Interviewer: The target is a putative transcriptional regulator from Paenibacillus: MLIRSNLKKLIEPKGLSVRKVARDINYRLGSVQDMYNDQMERYPRELLTKLCVYLECNIGDLLVLDEEKTTEE

The starting nanobody, numbered sequentially along its chain, is: DVQLQASGGGSVQAGGSLRLSCVASQNIATFVAMGWYRQVPGSQRERVALILGDSLIYAGSVEGRFTISRDNAKNSIYLQMNNLKPEDSAVYYCRAYTRGSYWGQGTQVTVSS

Computed backbone of the complex, before any changes:
């Protein structure tokens, strides 16, 4: 049972690429890519803060625990 | 805990310019972000411009016409609004992100056709 990153689901409907997000928040591309791919094991406070402010979302929108299977595709 | 004082609103003709100012009660150099939002009656506040760290972010509807800037020495941010359109008419609010999120009082911008 793991915390998962929801970054992909947050940015794809907005038409935002990982590269554009990383540039807009001024954060290392590799880290934003890892978060997009749900491959990040440790989440920097700065990255989480910038993403939540940038995307106008709460931390619970960005990181989820024990998410039940969604019916949306 | 943080007070924000917004000013500079007013009435202008379409194509005109206005400059909004927002002064913070604390040192803004340490803030995560500051920005401008606007609200038309009956709608939610929408983000117009944001300073996030060293990055400047704009709503698509104002890009190329509005410029957000920061003066840390004056604890202030500004919104230079050029080529104003009637659809830019709204109450404009400044917002600061630090240990919490804080709003200034609104300043009315009215653009006549």
């Amino acid at each position: 049972m793991l915390i998962r990153s929801n970054l992909k689901k947050l940015i794809e409907p907005k038409g935002l690429s990982v590269r554009k997000v990383a540039r807009d928040i001024n954060y290392r591309l590799g880290s934003v890519q890892d978060m997009y791919n749900d491959q990040m094991e440790r989440y920097p406070r700065e990255l989480l803060t910038k993403l939540c402010v940038y995307l106008e979302c709460n931390i619970g929108d960005l990181l989820v625990l024990d998410e039940e299977k969604t019916t949306e595709e | 805990d943080v007070q924000l004082q917004a000013s500079g609103g007013g009435s202008v003709q379409a194509g005109g310019s206005l400059r909004l100012s927002c002064v913070a009660s604390q040192n803004i150099a340490t803030f995560v972000a500051m920005g401008w939002y606007r609200q038309v009656p009956g709608s939610q506040r929408e983000r117009v411009a944001l300073i996030l760290g060293d990055s400047l972010i704009y709503a698509g509807s104002v890009e190329g016409r509005f410029t957000i800037s920061r003066d840390n020495a004056k604890n202030s941010i500004y919104l230079q609004m050029n080529n104003l359109k009637p659809e830019d008419s709204a109450v404009y609010y400044c917002r600061a992100y630090t240990r919490g999120s804080y709003w200034g009082q609104g300043t009315q911008v009215t653009v006549s056709s």

Designer: All structures and binding outcomes here are computed estimates, and none has been measured.

Interviewer: Is L52Y+I57L in the binder likely to strengthen binding?

Designer: No, it probably weakens it greatly. In the starting CDR2 loop, L52 rests against target I25, K50 and V53, and I57 against target Y54. The candidate has no reliable pose, so contacts cannot explain the drop.

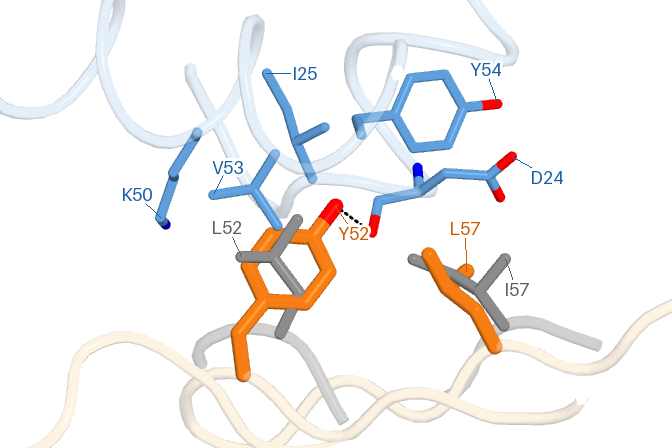
L52Y+I57L near target I25, K50 and Y54, with old side chains gray, new ones orange and target residues blue. The close-ups each come from a single predicted structure, whose polar contacts are dashed; a bond that most other predictions lack is treated as absent in the text.

Interviewer: Tighter or looser binding after A33I+L52Y?

Designer: Looser, by prediction. In CDR1, I33 reaches target K50 and V53, where alanine only grazed V53. Binder Y52 trades contact with target V53 for Y54 and hydrogen-bonds to the target's K50 and Y54 backbone. Binder V32 leaves target T49 for E46 and K50, so the added bulk may shift the fit.

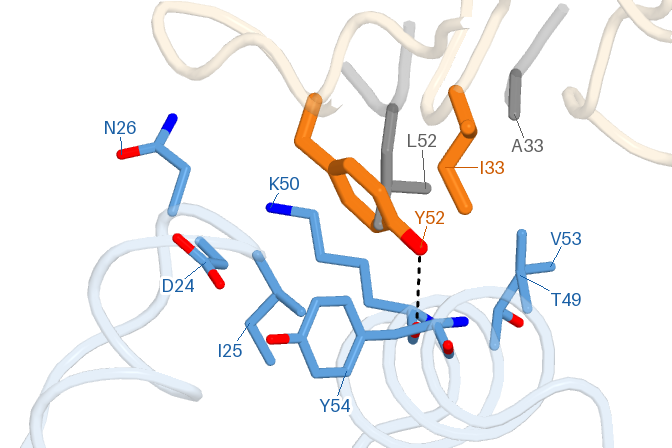
A33I+L52Y near target K50, V53 and Y54.

Interviewer: Is V32I+L50F+S55T+I57A better, worse or a tie?

Designer: Predicted to be far worse. Binder I32 only brushes target T49, and T55 loses serine's hydrogen bond to the target D24 backbone. Binder position 50 moves from target V53 to Y54, and position 57 from target Y54 to D24.

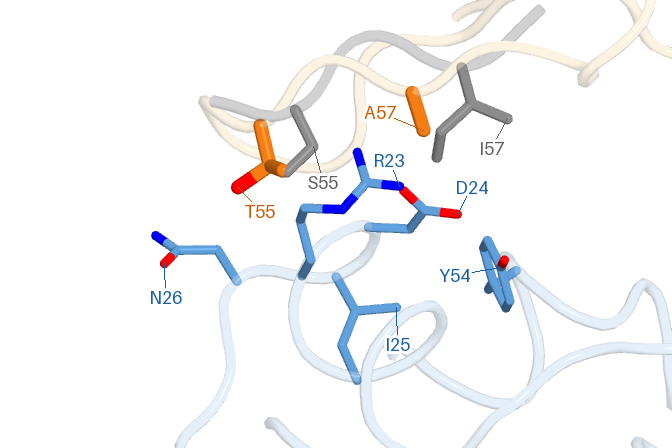
S55T+I57A near target D24 and Y54.

Interviewer: Is binding lost or gained with V32K+L50F+S55L+I57D?

Designer: Predicted binding declines sharply, with no dependable pose. Charges replace the hydrophobic side chains that met target T49 and Y54, which may be costly, but no mutation can be singled out.

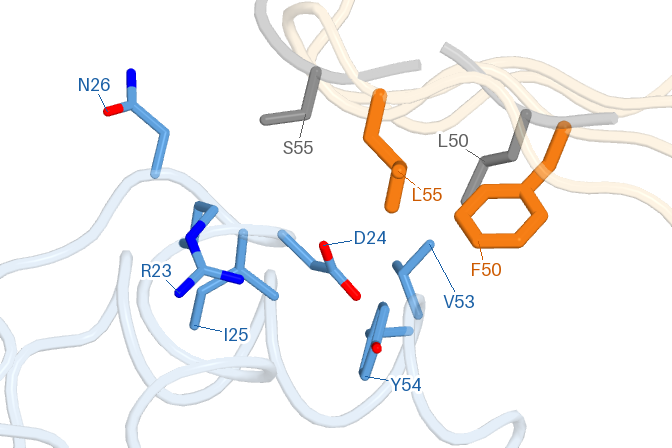
L50F+S55L near target D24, V53 and Y54.

Interviewer: How does S55K+I57M stack up against the incumbent?

Designer: Far behind it in predicted binding. Binder M57 still meets target Y54, but K55 lies against target N26 and gives up the bond to the D24 backbone. Lysine may be too long to make it.

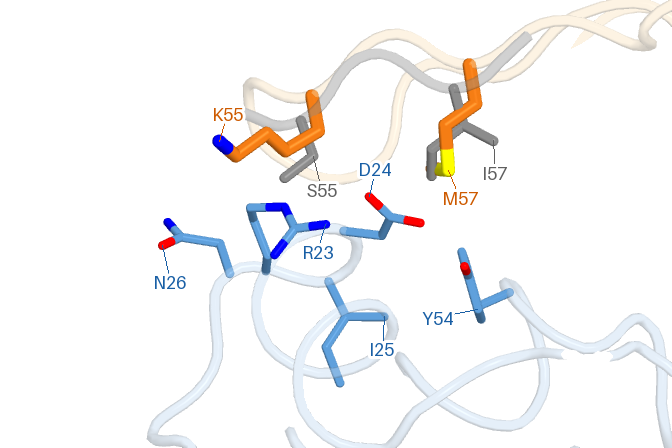
S55K+I57M near target D24, N26 and Y54.

Interviewer: Is L50I+S55K+I57V+Y97V likely to strengthen binding?

Designer: No, it probably weakens it greatly, so the start remains the incumbent. Binder K55 again lacks the backbone bond, I50 scarcely reaches target V53, and V57 leaves target Y54. In CDR3, V97 retains contact with target V53, but binder R99 nears the similarly charged target R45.

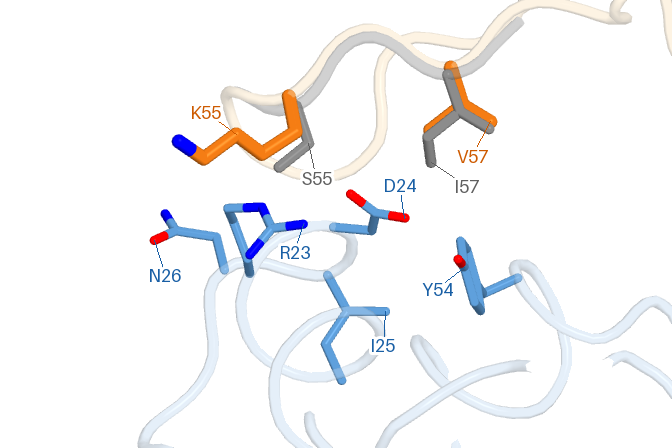
S55K+I57V near target D24, N26 and Y54.

Interviewer: Tighter or looser after G53D+S55N?

Designer: Tighter, as modelled, and this becomes the incumbent. Where glycine made no steady contact, binder D53 forms a salt bridge with target K50 and a hydrogen bond with target N26. Binder N55 bonds to the target backbone at R23 as well as D24. Together these gains seem to outweigh placing an acid near target E46.

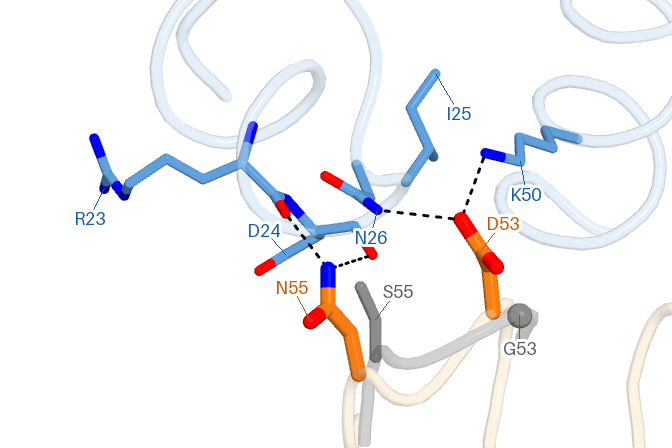
G53D+S55N near target R23, D24, N26 and K50.

Interviewer: Would you call D53H+Y97D better, worse or a tie?

Designer: Worse, in the prediction. Binder H53 still touches target K50 but loses the salt bridge and the bond to target N26. Binder D97 hardly meets target V53, a hydrophobic side chain that probably suits the old aromatic ring better.

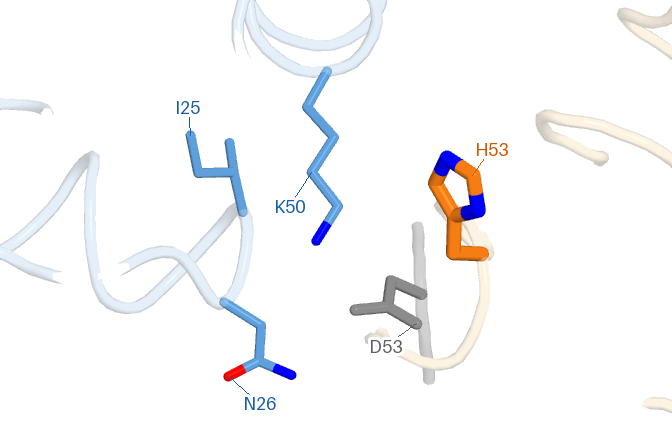
D53H near target N26 and K50.

Interviewer: Is binding lost or gained with N55S+I57S?

Designer: A gain is predicted, and both mutations carry forward. Binder S55 keeps the bond to the target R23 backbone, though not to D24. S57 stays against target D24 and releases Y54, which binder L50 now meets instead of V53. A small polar side chain may suit that acidic neighbour better than isoleucine.

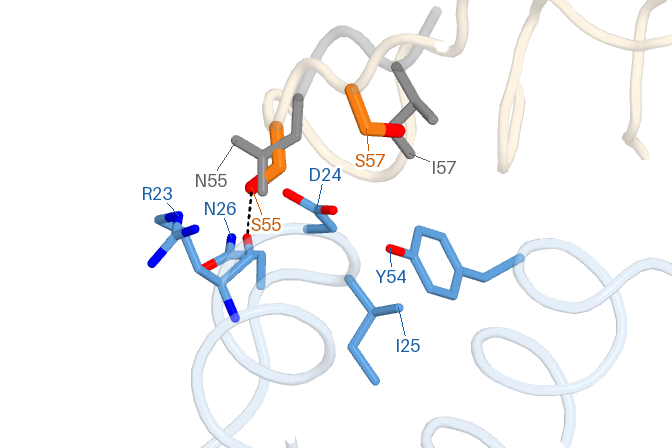
N55S+I57S near target R23, D24 and Y54.

Interviewer: How does D53E+Y97T compare with the incumbent?

Designer: Behind it in computed binding. Binder E53 loses the links to target N26 and K50 while staying near the negative E46, suggesting that reach matters as well as charge. But T97 also loses most of its contact with target V53, so either mutation could be responsible.

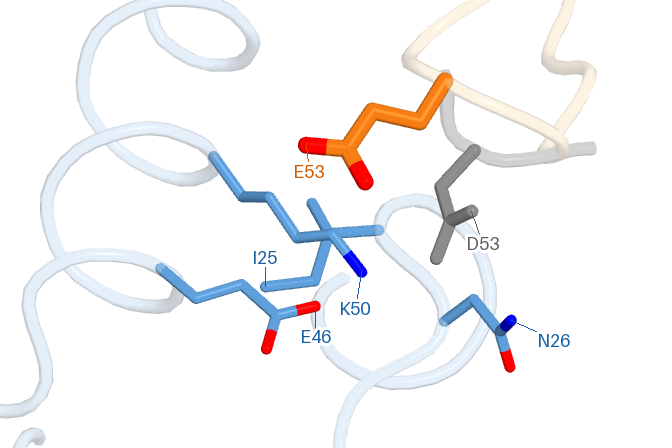
D53E near target N26, E46 and K50.

Interviewer: Is L50Y+S55H likely to strengthen binding?

Designer: No, it probably weakens it severely. Binder Y50 only skims target Y54, where leucine sat snugly. H55 touches target D24 and Y54 but loses the R23 backbone bond, and binder S57 leaves target D24. The rings may be too bulky here.

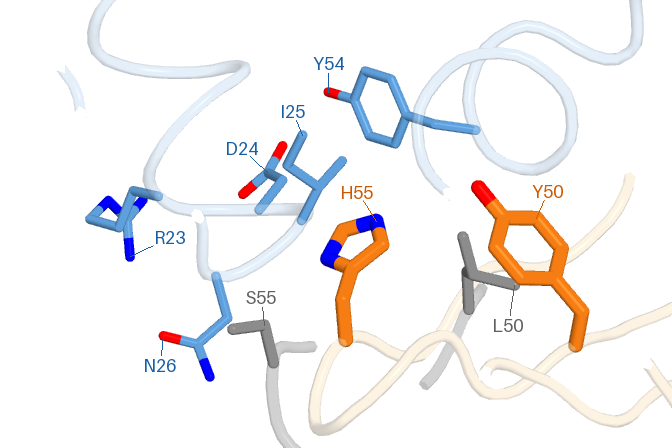
L50Y+S55H near target R23, D24 and Y54.

Interviewer: Tighter or looser after T30S+L52I+L56T+Y97F?

Designer: Tighter, by prediction, making this the incumbent. Binder I52 keeps target I25 and K50 but releases V53 and Y54, both now covered by binder L50. F97 meets target V53 as tyrosine did, so the hydroxyl looks dispensable. Binder positions 30 and 56 make little or no contact before or after. The contacts don't clearly explain the gain.

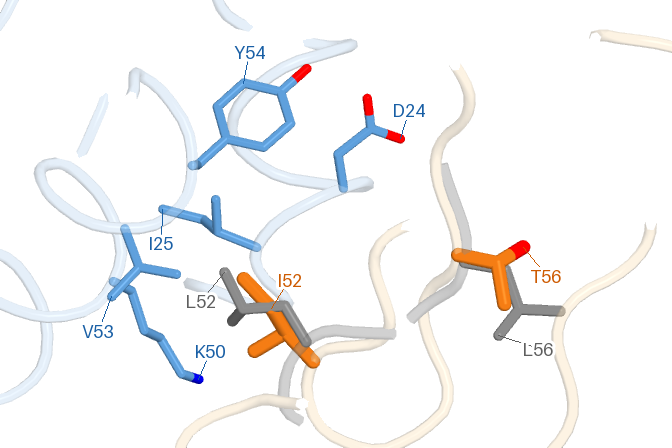
L52I+L56T near target D24, I25 and K50.

Interviewer: Better, worse or a tie for D53T+S57D?

Designer: Far worse, as computed. Binder T53 touches target N26 without the hydrogen bond and loses the salt bridge to target K50. D57 gains one with target K20, but presses against target D24, where like charges probably repel.

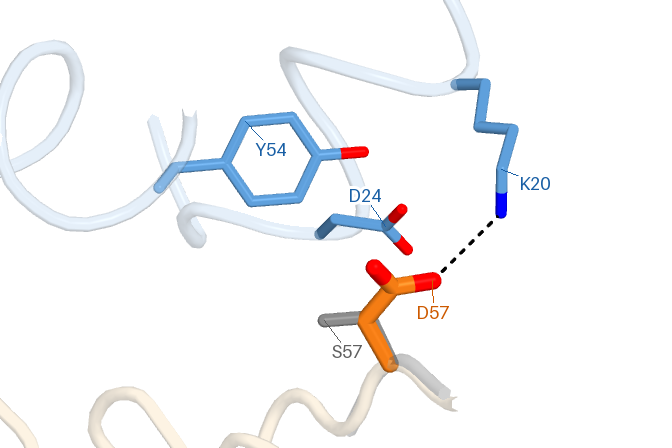
S57D near target K20, D24 and Y54.

Interviewer: Is binding lost or gained with V32H+A33M+S57R+F97L?

Designer: Expected binding falls steeply. Larger side chains replace those beside target T49, V53 and D24, and the binder's ring against target V53 disappears. Crowding is plausible, but there is no trustworthy pose to confirm it.

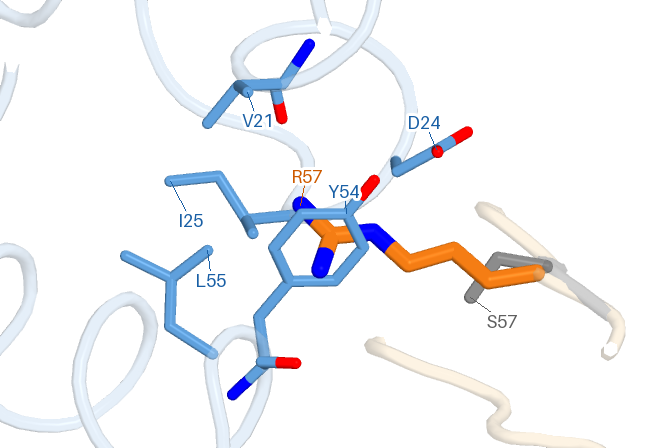
S57R laid onto the incumbent's pose, near target V21, D24 and Y54.

Interviewer: Where does L50Q+F97I stand against the incumbent?

Designer: Far behind in predicted binding. Binder I97 still meets target V53, but Q50 makes only glancing contact with target V53 and Y54, and framework residue R47 stops leaning on target Y54. Polar glutamine is probably a poor substitute for leucine on this hydrophobic patch.

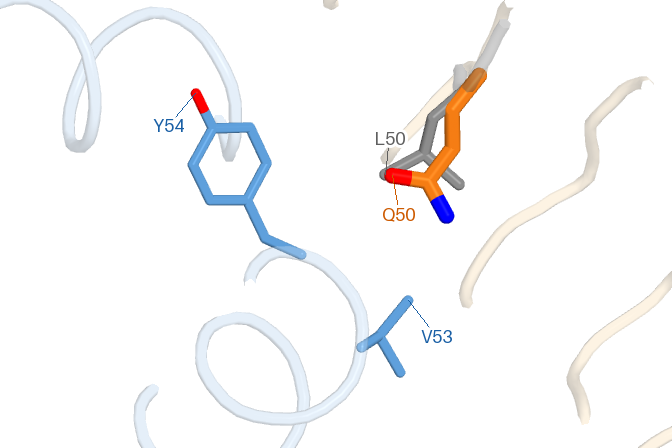
L50Q near target V53 and Y54.

Interviewer: Is L50F+I52L likely to strengthen binding?

Designer: No, it probably weakens it. Binder F50 keeps target V53 and Y54, and L52 adds contact with target Y54. However, binder R47 loses its bond to the target V53 backbone and its packing against Y54 and E56. The larger ring may displace it.

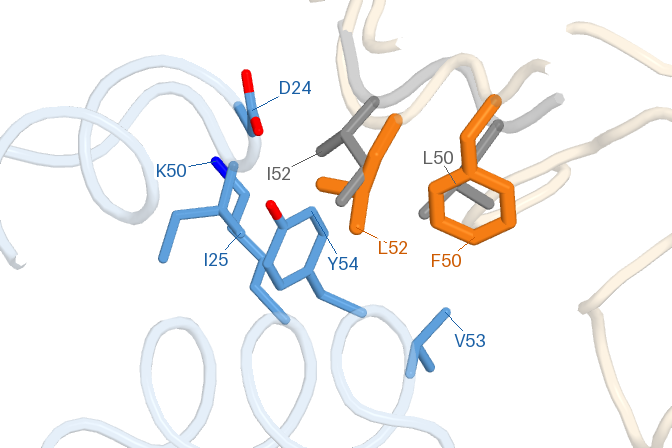
L50F+I52L near target I25, K50, V53 and Y54.

Interviewer: Tighter or looser after V32M+S55D?

Designer: Much looser, as modelled. Binder M32 extends beyond target T49 to K50 and V53, but D55 loses the bond to the target R23 backbone. Unlike serine, a charged aspartate cannot donate a hydrogen bond to a backbone carbonyl, which may explain part of the loss.

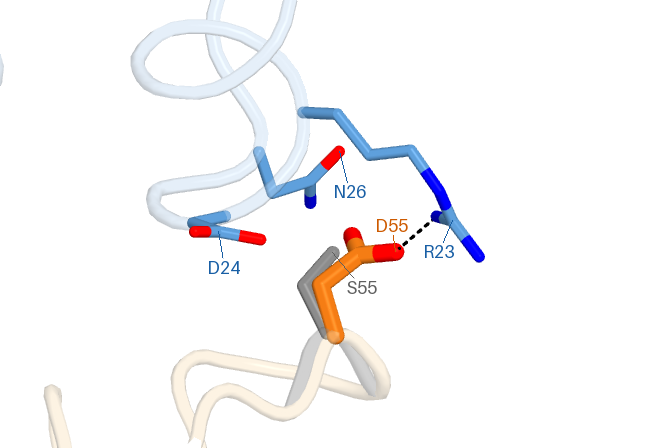
S55D near target R23, D24 and N26.

Interviewer: Which candidate is best overall?

Designer: The one carrying T30S+L52I+G53D+L56T+I57S+Y97F, with position 55 back at serine. It has a confidently modelled interface and is predicted to bind far better than the start: DVQLQASGGGSVQAGGSLRLSCVASQNIASFVAMGWYRQVPGSQRERVALIIDDSTSYAGSVEGRFTISRDNAKNSIYLQMNNLKPEDSAVYYCRAFTRGSYWGQGTQVTVSS

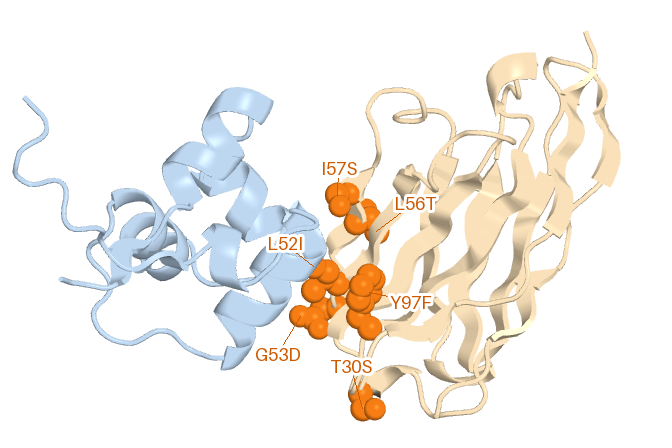
The whole final complex, with the target pale blue, the binder pale orange and side chains that differ from the start as orange spheres.

Interviewer: What does this target want from a binder?

Designer: The predictions favor moderately sized hydrophobic side chains against its helices: binder V32 on target T49, L50 on target V53 and Y54, and I52 on target I25 and K50, plus an aromatic ring at 97 on target V53. Binder R47 adds hydrogen bonds to the target backbone at V53 and Y54.

On the polar side, they favor aspartate at binder 53, linking target N26 and K50, a compact hydrogen-bond donor such as serine or asparagine at 55 for the target's R23 backbone, and serine at 57 beside target D24.

They disfavor charged or bulky replacements at binder 55 and 57, rings or glutamine at 50, tyrosine at 52, larger side chains at 32, and losing the ring at 97. Extra contacts often fail to compensate when existing hydrogen bonds disappear. Every candidate combines mutations, so these preferences for individual positions remain inferences.